# Design review: an antibody Fv against a LysR-type DNA-binding domain

The binder covers a mostly helical face of the target. Near its middle lie A28, L32 and A41, a small nonpolar patch bordered by H24 and H31. Charge surrounds it: R4 and R30 on one side, and K84, K88, E94 and D95 along another helical stretch that also offers L92 and Q99. A binder here needs nonpolar side chains for the patch and well-placed charges around it.

The target is the HTH lysR-type domain of a bacterial protein, a fold that typically binds DNA.

Target sequence: MKVRTKVWIEDDRGKVVFGGGREHMLEAIRHLGSMNKAAKALKMSYRALWARIKSTEDRLGAKLVTTRPGGGKASGSSLTPTGKRFLKSFKLLEDSVHQRADKEFDKIFRDKRTNKK

The binder is an antibody Fv. Its residues are numbered sequentially along each chain, not by an antibody scheme.

Starting design, VH and VL: VH: DVQLQESGPSLVKPSQTLSLTCSVTGDTRRILSWSWIRKFPGNRLEYMGYVYLGEYTKYNPSLKSRISITRDTSKNQYYLDLNSVTTEDTATYYCANGYGPYWGQGTLVTVSA VL: DIVLTQSPATLSVTPGNSVSLSCRASQSIDDDLHWYQQKSHESPRLLIKFASYLESGIPSRFSGSGSGTDFTLSINSVETEDFGMYFCQQVENVLYTFGGGTKLEIK

In this design, VH Y50, Y52, L53 and Y56 cover the patch and H31, while VH R29 and R30 reach R4 and E94. VL places D30, D31 and D32 around K88, K49 against L92 and D95, and F50 and Y53 near L92. Everything below is computed: a model's view of the interface, not a laboratory measurement, supplies both the structures and the verdicts. Each variant is compared with the parent, the best design so far.

## 1. VH R30L with VL S56T

The parent is the starting design. VH R30, in CDR-H1, forms a salt bridge with target E94; VL S56, in CDR-L2, rests against target Q99. One mutation swaps a charged side chain for a nonpolar one, and the other adds a methyl group while keeping the hydroxyl.

The pair is predicted to bind worse, so the parent stays. L30 has only slight contact with E94, while T56 keeps its place on Q99 and gains a hydrogen bond to it. The lost salt bridge is a plausible cause, but the two mutations are not separated.

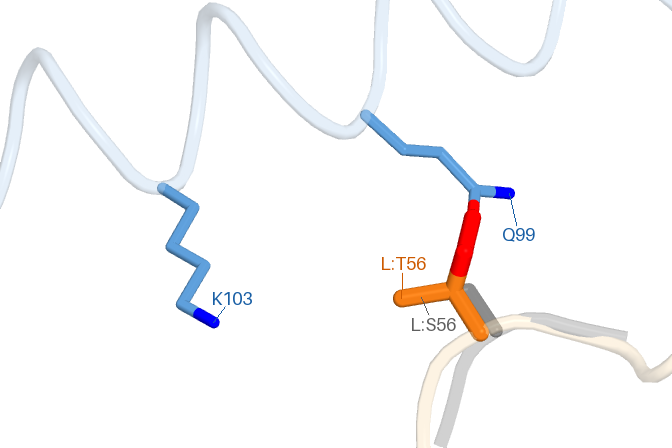
VL S56T, with target Q99 and K103 in blue, the old side chain in gray and the new one in orange. In every panel, a dashed line is a polar contact in that particular model; some don't hold up in repeat predictions, and the text doesn't count them.

## 2. VL K49H

VL K49 is a framework residue beside CDR-L2. Its chain lies along target L92 and its charge pairs with target D95. Histidine is shorter and usually carries little positive charge at neutral pH.

This single mutation is predicted to bind worse, and the parent is kept. H49 still touches L92 but no longer pairs with D95, and neighboring VL F50 loses its contact with L92. New contacts from VL D32 to target R30 and from VL S56 to Q99 do not make up the difference. Losing the lysine's charge opposite D95 is the likely reason.

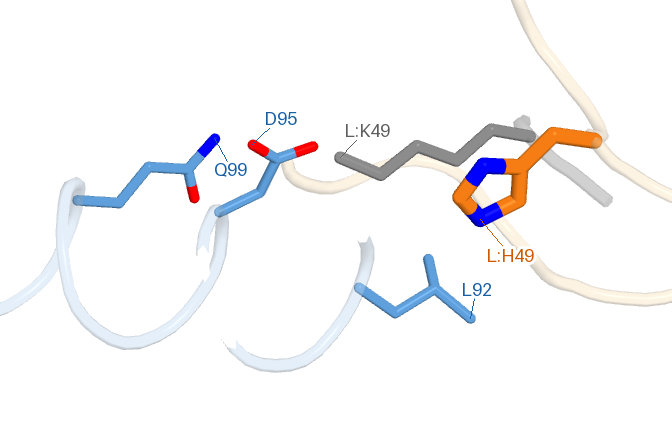
VL K49H, with target L92, D95 and Q99.

## 3. VL V94T

VL V94, in CDR-L3, only grazes target R30 and H31. Threonine has nearly the same size and shape but adds a hydroxyl.

The prediction is about level with the parent, which is unchanged. T94 sits more firmly against H31, while VL S56 loses its contact with Q99. So modest a change in side chain may simply have little effect here.

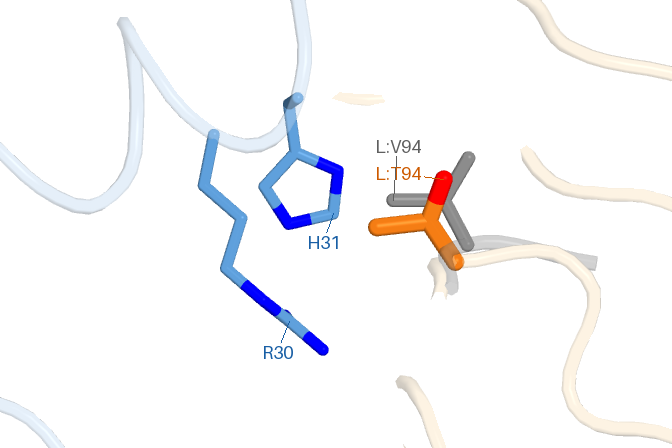
VL V94T, with target R30 and H31.

## 4. VL D31G, F50W, S56P and N93A

Four VL mutations arrive together. D31, in CDR-L1, pairs with target K88; F50 covers K88 and L92; S56 rests on Q99; N93, in CDR-L3, lies at the edge of R30.

Predicted binding is about the same, and the parent stays. W50 covers the same two residues as F50, and P56 still rests on Q99. G31 hardly meets K88, and VL D30 loses its own salt bridge there, while V94 now contacts R30. The contacts do not show how these changes balance, and no single mutation can be judged.

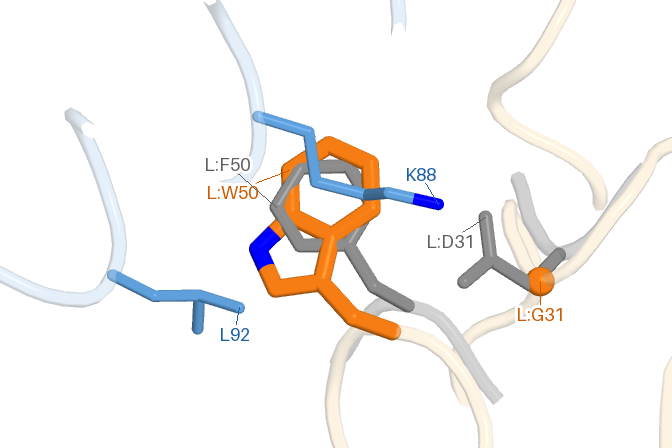
VL F50W and D31G, with target K88 and L92.

## 5. VL D31T

The same aspartate is now changed alone. In the parent, D31 is one of three consecutive acids, D30 to D32, that all pair with target K88. Threonine removes the charge but stays polar.

This variant is predicted to bind better and becomes the parent. T31 makes a hydrogen bond to K88, and VL V94 gains contact with target R30, though S56 loses Q99. A likely reason is that three crowded negative charges repel one another, so one can go while K88 remains satisfied.

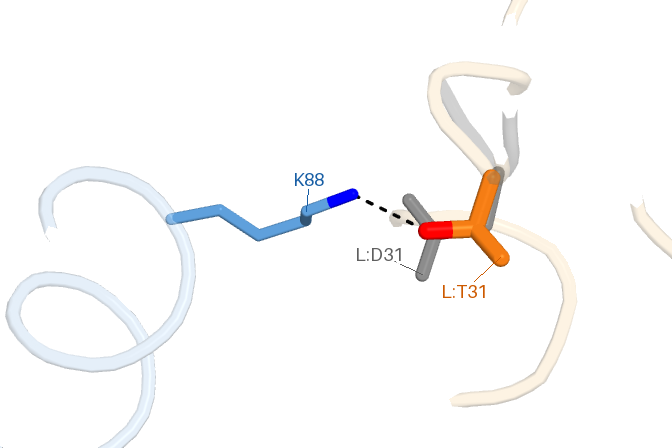
VL D31T, with target K88.

## 6. VH L53S and Y56R with VL V91T and Y96V

Two VH mutations fall in CDR-H2, where L53 covers target A41 and Y56 covers L32 and A41. In CDR-L3, VL V91 makes a hydrogen bond to R30 through its backbone, and Y96 lies at the fringe of H31.

The combination is predicted to bind worse, leaving the parent in place. S53 scarcely reaches A41, and R56 keeps L32 but loses A41. T91 retains the backbone hydrogen bond, whereas V96 has no lasting contact. Elsewhere, VH R29 loses R4 and R30 loses a salt bridge with D95, despite a new hydrogen bond from VH Y99 to R30. Weaker nonpolar cover over A41 may contribute, but the mutations are not separated.

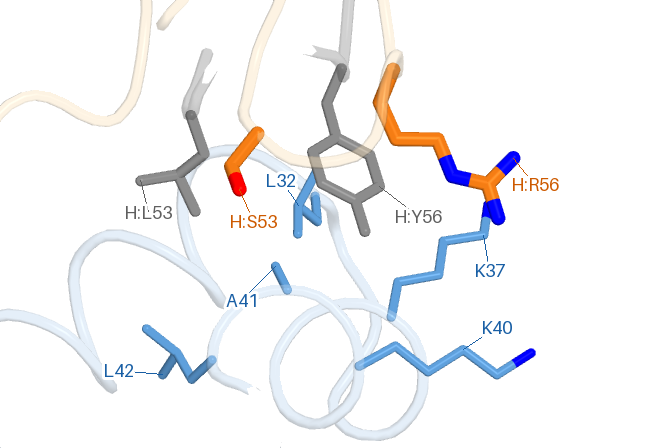
VH Y56R and L53S, with target L32, K37, K40, A41 and L42.

## 7. VH Y50I with VL K49P

VH Y50, in CDR-H2, stacks against target H31 and hydrogen-bonds to it. VL K49 again contacts L92 and pairs with D95. Both replacements are nonpolar, and neither can form those polar contacts through its side chain.

Here the predicted loss is large, and the parent is retained. Neither I50 nor P49 holds a steady contact, and the whole binder shifts on the target. VH Y52 loses its hold on A28, while VH R30 and D27 find new partners in H24 and R4. Losing two polar anchors at once could explain the shift, though their shares are unknown.

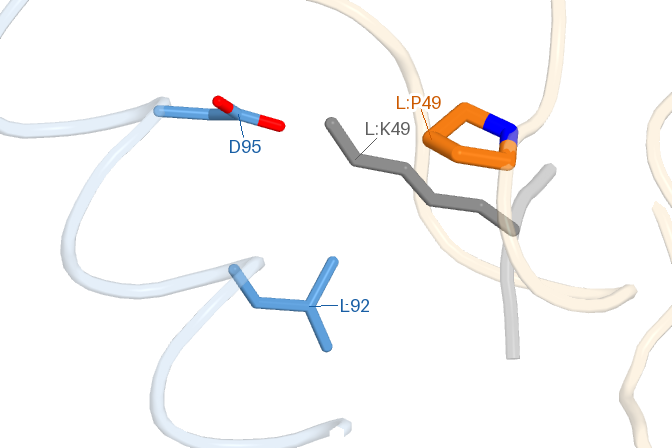
VL K49P, with target L92 and D95.

## 8. VH Y52F with VL V94T

VH Y52 lies over target A28, H31 and L32, and its side chain hydrogen-bonds to the backbone of A28. Phenylalanine keeps the ring but drops the hydroxyl. VL V94, now touching R30 and H31, becomes threonine again, this time beside T31.

The pair is predicted to bind better and is carried forward as the parent. F52 covers the same three residues without the hydrogen bond, T94 keeps H31, VH L32 reaches E27, and VL S56 regains Q99. A purely nonpolar ring may suit A28 and L32 better than a buried hydroxyl does, but the test does not isolate it from V94T.

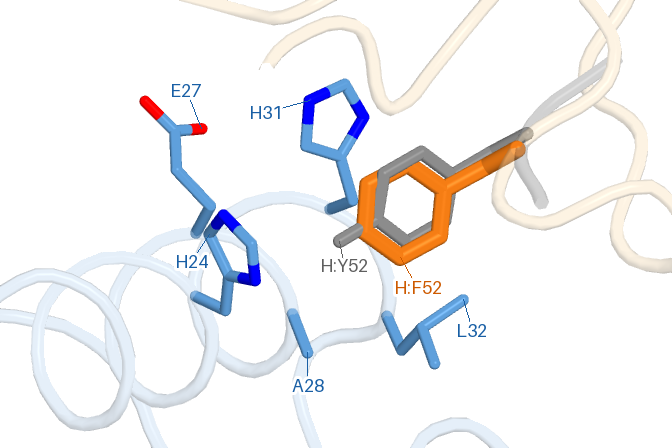
VH Y52F, with target H24, E27, A28, H31 and L32.

## 9. VH R30L with VH Y56E

In the current parent, VH R30 pairs with target D95 and also contacts H98, including through a hydrogen bond. VH Y56 still covers L32 and A41. The variant removes a positive charge and puts a negative one over the nonpolar patch.

It is predicted to bind worse; the parent does not change. L30 only brushes H24, and E56 keeps L32 but gives up A41. VL Y96 gains a hydrogen bond to H31, while VL K49 loses L92. Loss of the arginine's charge pairing is a reasonable suspect, with Y56E an equally open one.

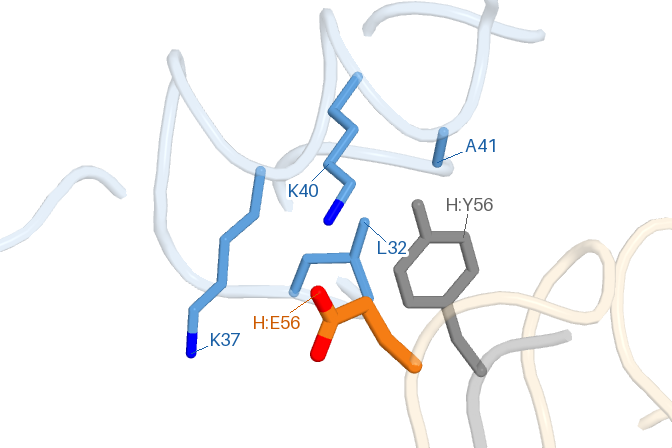
VH Y56E, with target L32, K37, K40 and A41.

## 10. VH G98S

VH G98 is in CDR-H3 and has no steady contact with the target. Serine adds a small polar side chain.

No real change is predicted, so the parent remains. S98 makes no contact either, although neighboring VH Y99 gains a hydrogen bond to target R30 and touches K91. Those extra contacts bring no visible benefit, and the contacts do not say why.

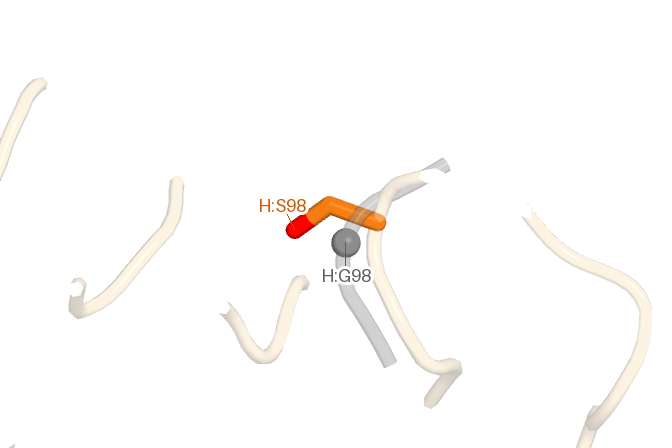
VH G98S, with no target residue close enough to be drawn.

## 11. VL T94I and Y96L

Both mutations make CDR-L3 more nonpolar. T94 sits against target H31, and Y96 hydrogen-bonds to R30.

The variant is predicted to bind about as well as the parent, which stays. I94 covers both R30 and H31, but L96 makes no steady contact. VH Y99 and the backbone of VL E92 each gain a hydrogen bond to R30, while VH R30 loses its salt bridge with D95. Other groups taking over at R30 may offset the loss of Y96.

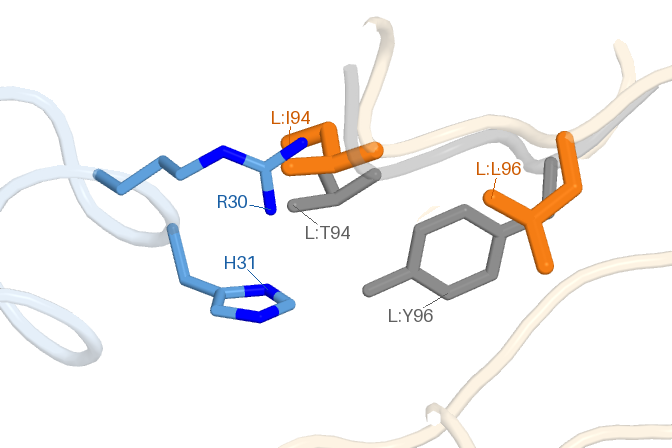
VL T94I and Y96L, with target R30 and H31.

## 12. VH R29F with VL T31A

VH R29, in CDR-H1, lies against target R4 even though both are positively charged. VL T31 hydrogen-bonds to K88. Phenylalanine removes the like charge; alanine removes the threonine's hydroxyl.

Predicted binding is worse, and the parent holds. F29 leaves R4 and just reaches H24, while A31 has little contact with K88. Alanine's side chain cannot replace the lost hydrogen bond, which may matter, but either mutation could be responsible.

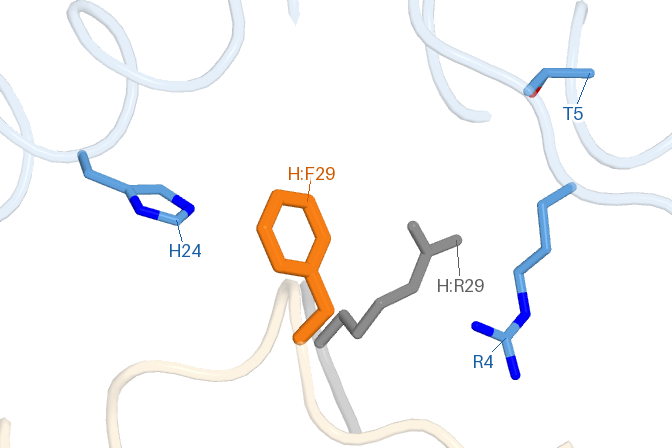
VH R29F, with target R4, T5 and H24.

## 13. VL N93W

VL N93 lies at the margin of target R30. Tryptophan is far larger and mostly nonpolar.

Alone, this mutation is predicted to bind worse, so the parent is kept. W93 finds no steady contact, though Y96 gains a hydrogen bond to H31. The bulky ring probably fits poorly at this edge.

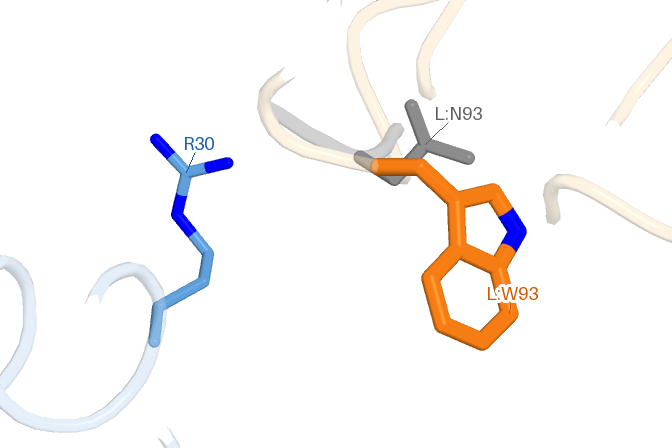
VL N93W, with target R30.

## 14. VH F52H

VH F52 covers target A28, H31 and L32. Histidine is also aromatic, but smaller and polar.

The variant is predicted to bind far worse, and the parent stays. H52 touches the same three residues, so the contacts at this position do not reveal the problem. VH R30 exchanges its salt bridge with D95 for a hydrogen bond to the backbone of T5. A polar ring against A28 and L32 is the likely cost.

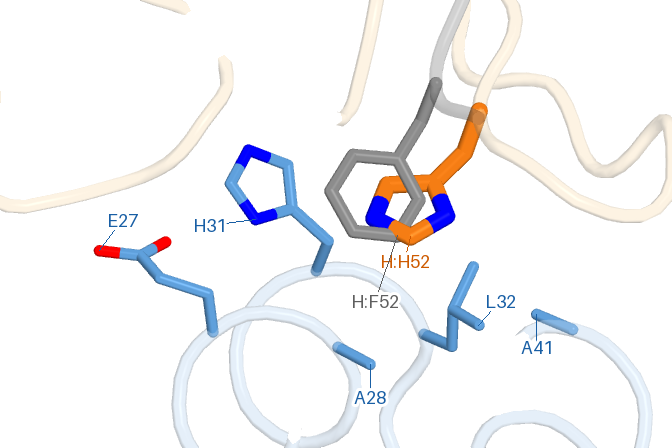
VH F52H, with target E27, A28, H31, L32 and A41.

## 15. VH L53M

VH L53 covers target A41. Methionine is similarly nonpolar but longer and more flexible.

The predicted result matches the parent closely, and the parent is not replaced. M53 keeps A41 and extends to L42. Similar nonpolar character probably makes the two interchangeable.

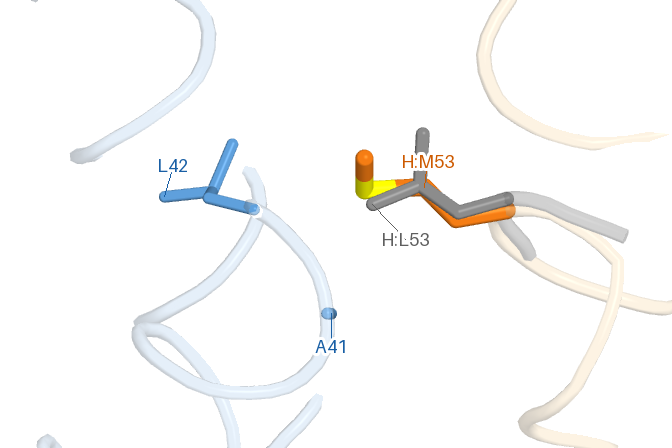
VH L53M, with target A41 and L42.

## 16. VH R30Y and Y56W with VL D32L and Y53Q

VH R30 pairs with target D95 and contacts H98; VH Y56 covers L32 and A41. In VL, D32 pairs with K88 and Y53 rests on L92. The mutations remove two charges, enlarge one aromatic ring and replace another with a polar chain.

This variant is predicted to bind far worse, and the parent remains. The model does not settle on a trustworthy arrangement, so no new contacts can be read. Losing charge partners at both D95 and K88 may contribute, but nothing isolates the cause.

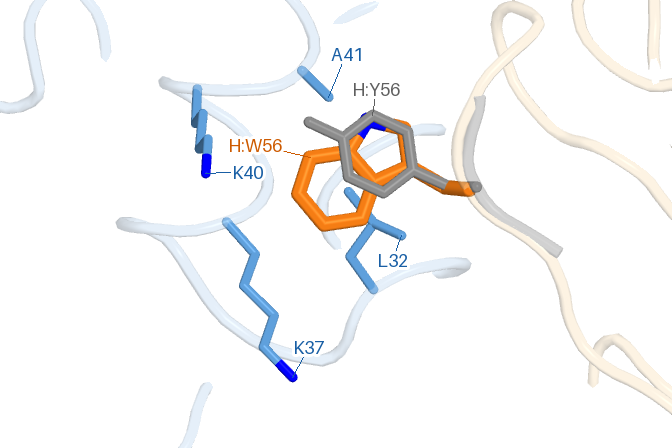
VH Y56W, with target L32, K37, K40 and A41.

## 17. VH Y56N

VH Y56 is now changed alone. It covers target L32 and A41; asparagine is smaller, polar and uncharged.

Predicted binding barely differs from the parent, which is kept. N56 holds L32 but loses A41, and the backbone of VL E92 gains a hydrogen bond to R30. Neighboring L53 still covers A41, which may be why the smaller side chain is tolerated.

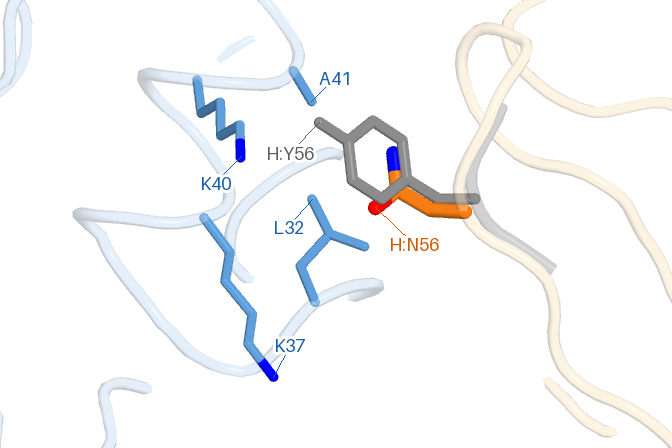
VH Y56N, with target L32, K37, K40 and A41.

## 18. VH Y99D with VL E55Q, N93Q and Y96K

VH Y99, in CDR-H3, lightly touches target K91. VL E55 is at the edge of Q99, N93 at the edge of R30, and Y96 hydrogen-bonds to R30.

Together the mutations are predicted to bind better, and the variant becomes the parent. D99 forms a salt bridge with K91, though it also sits near the like-charged E27. Q55 and Q93 remain marginal, and K96 has no steady contact. VH D1 gains a salt bridge with K2, and the backbone of VL E92 a hydrogen bond to R30, while VL K49 loses L92. The opposite charge facing K91 is a plausible gain, but the four are not separated.

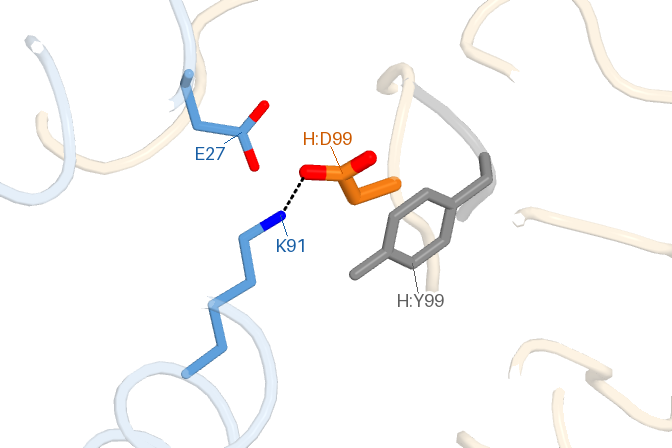
VH Y99D, with target E27 and K91.

## The resulting design

The last parent is the overall best, predicted to bind far better than the starting design. It combines VH Y52F and Y99D with VL D31T, E55Q, N93Q, V94T and Y96K.

Final design, VH and VL: VH: DVQLQESGPSLVKPSQTLSLTCSVTGDTRRILSWSWIRKFPGNRLEYMGYVFLGEYTKYNPSLKSRISITRDTSKNQYYLDLNSVTTEDTATYYCANGDGPYWGQGTLVTVSA VL: DIVLTQSPATLSVTPGNSVSLSCRASQSIDTDLHWYQQKSHESPRLLIKFASYLQSGIPSRFSGSGSGTDFTLSINSVETEDFGMYFCQQVEQTLKTFGGGTKLEIK

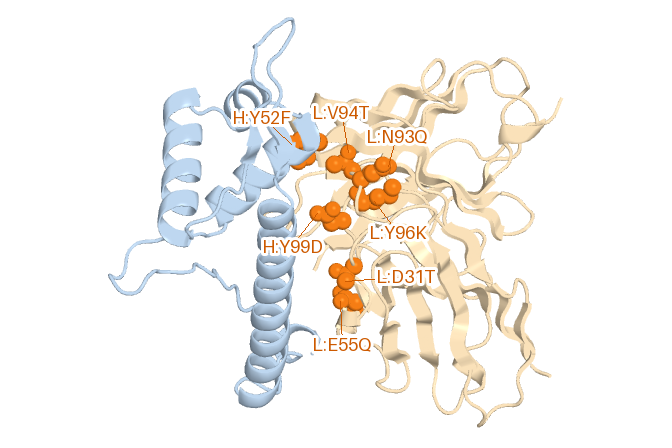
The whole final complex, with the target in pale blue, the binder in pale orange and the side chains that differ from the start as orange spheres.

## What this target wants from a binder

The predictions favor a nonpolar center. VH position 52 should carry phenylalanine over A28, H31 and L32; histidine there is strongly disfavored. VH 53 accepts leucine or methionine over A41. VH 56 tolerates asparagine, while arginine, glutamate and tryptophan appear only in weaker combinations. VH Y50 is best kept against H31, although its one replacement came with another mutation.

Around that center, charges should face their opposites. VL K49 belongs opposite D95, since histidine alone is predicted to do worse. VL D30 and D32 serve K88, with threonine favored between them. VH D99 opposite K91 is promising but untested alone. Every variant that replaces VH R30 is predicted to do worse, always alongside other mutations, and the final design shows no steady contact for it, so keeping it is only a cautious choice.

In CDR-L3, the backbones of VL V91 and E92 hold R30, and E92 also pairs with K84. Tryptophan at VL 93 is best avoided. VL 94 accepts valine or threonine, and VL 96 seems able to change without penalty in some combinations. Contact counts alone are a poor guide: new contacts sometimes bring no predicted gain, and unchanged ones can hide a large loss.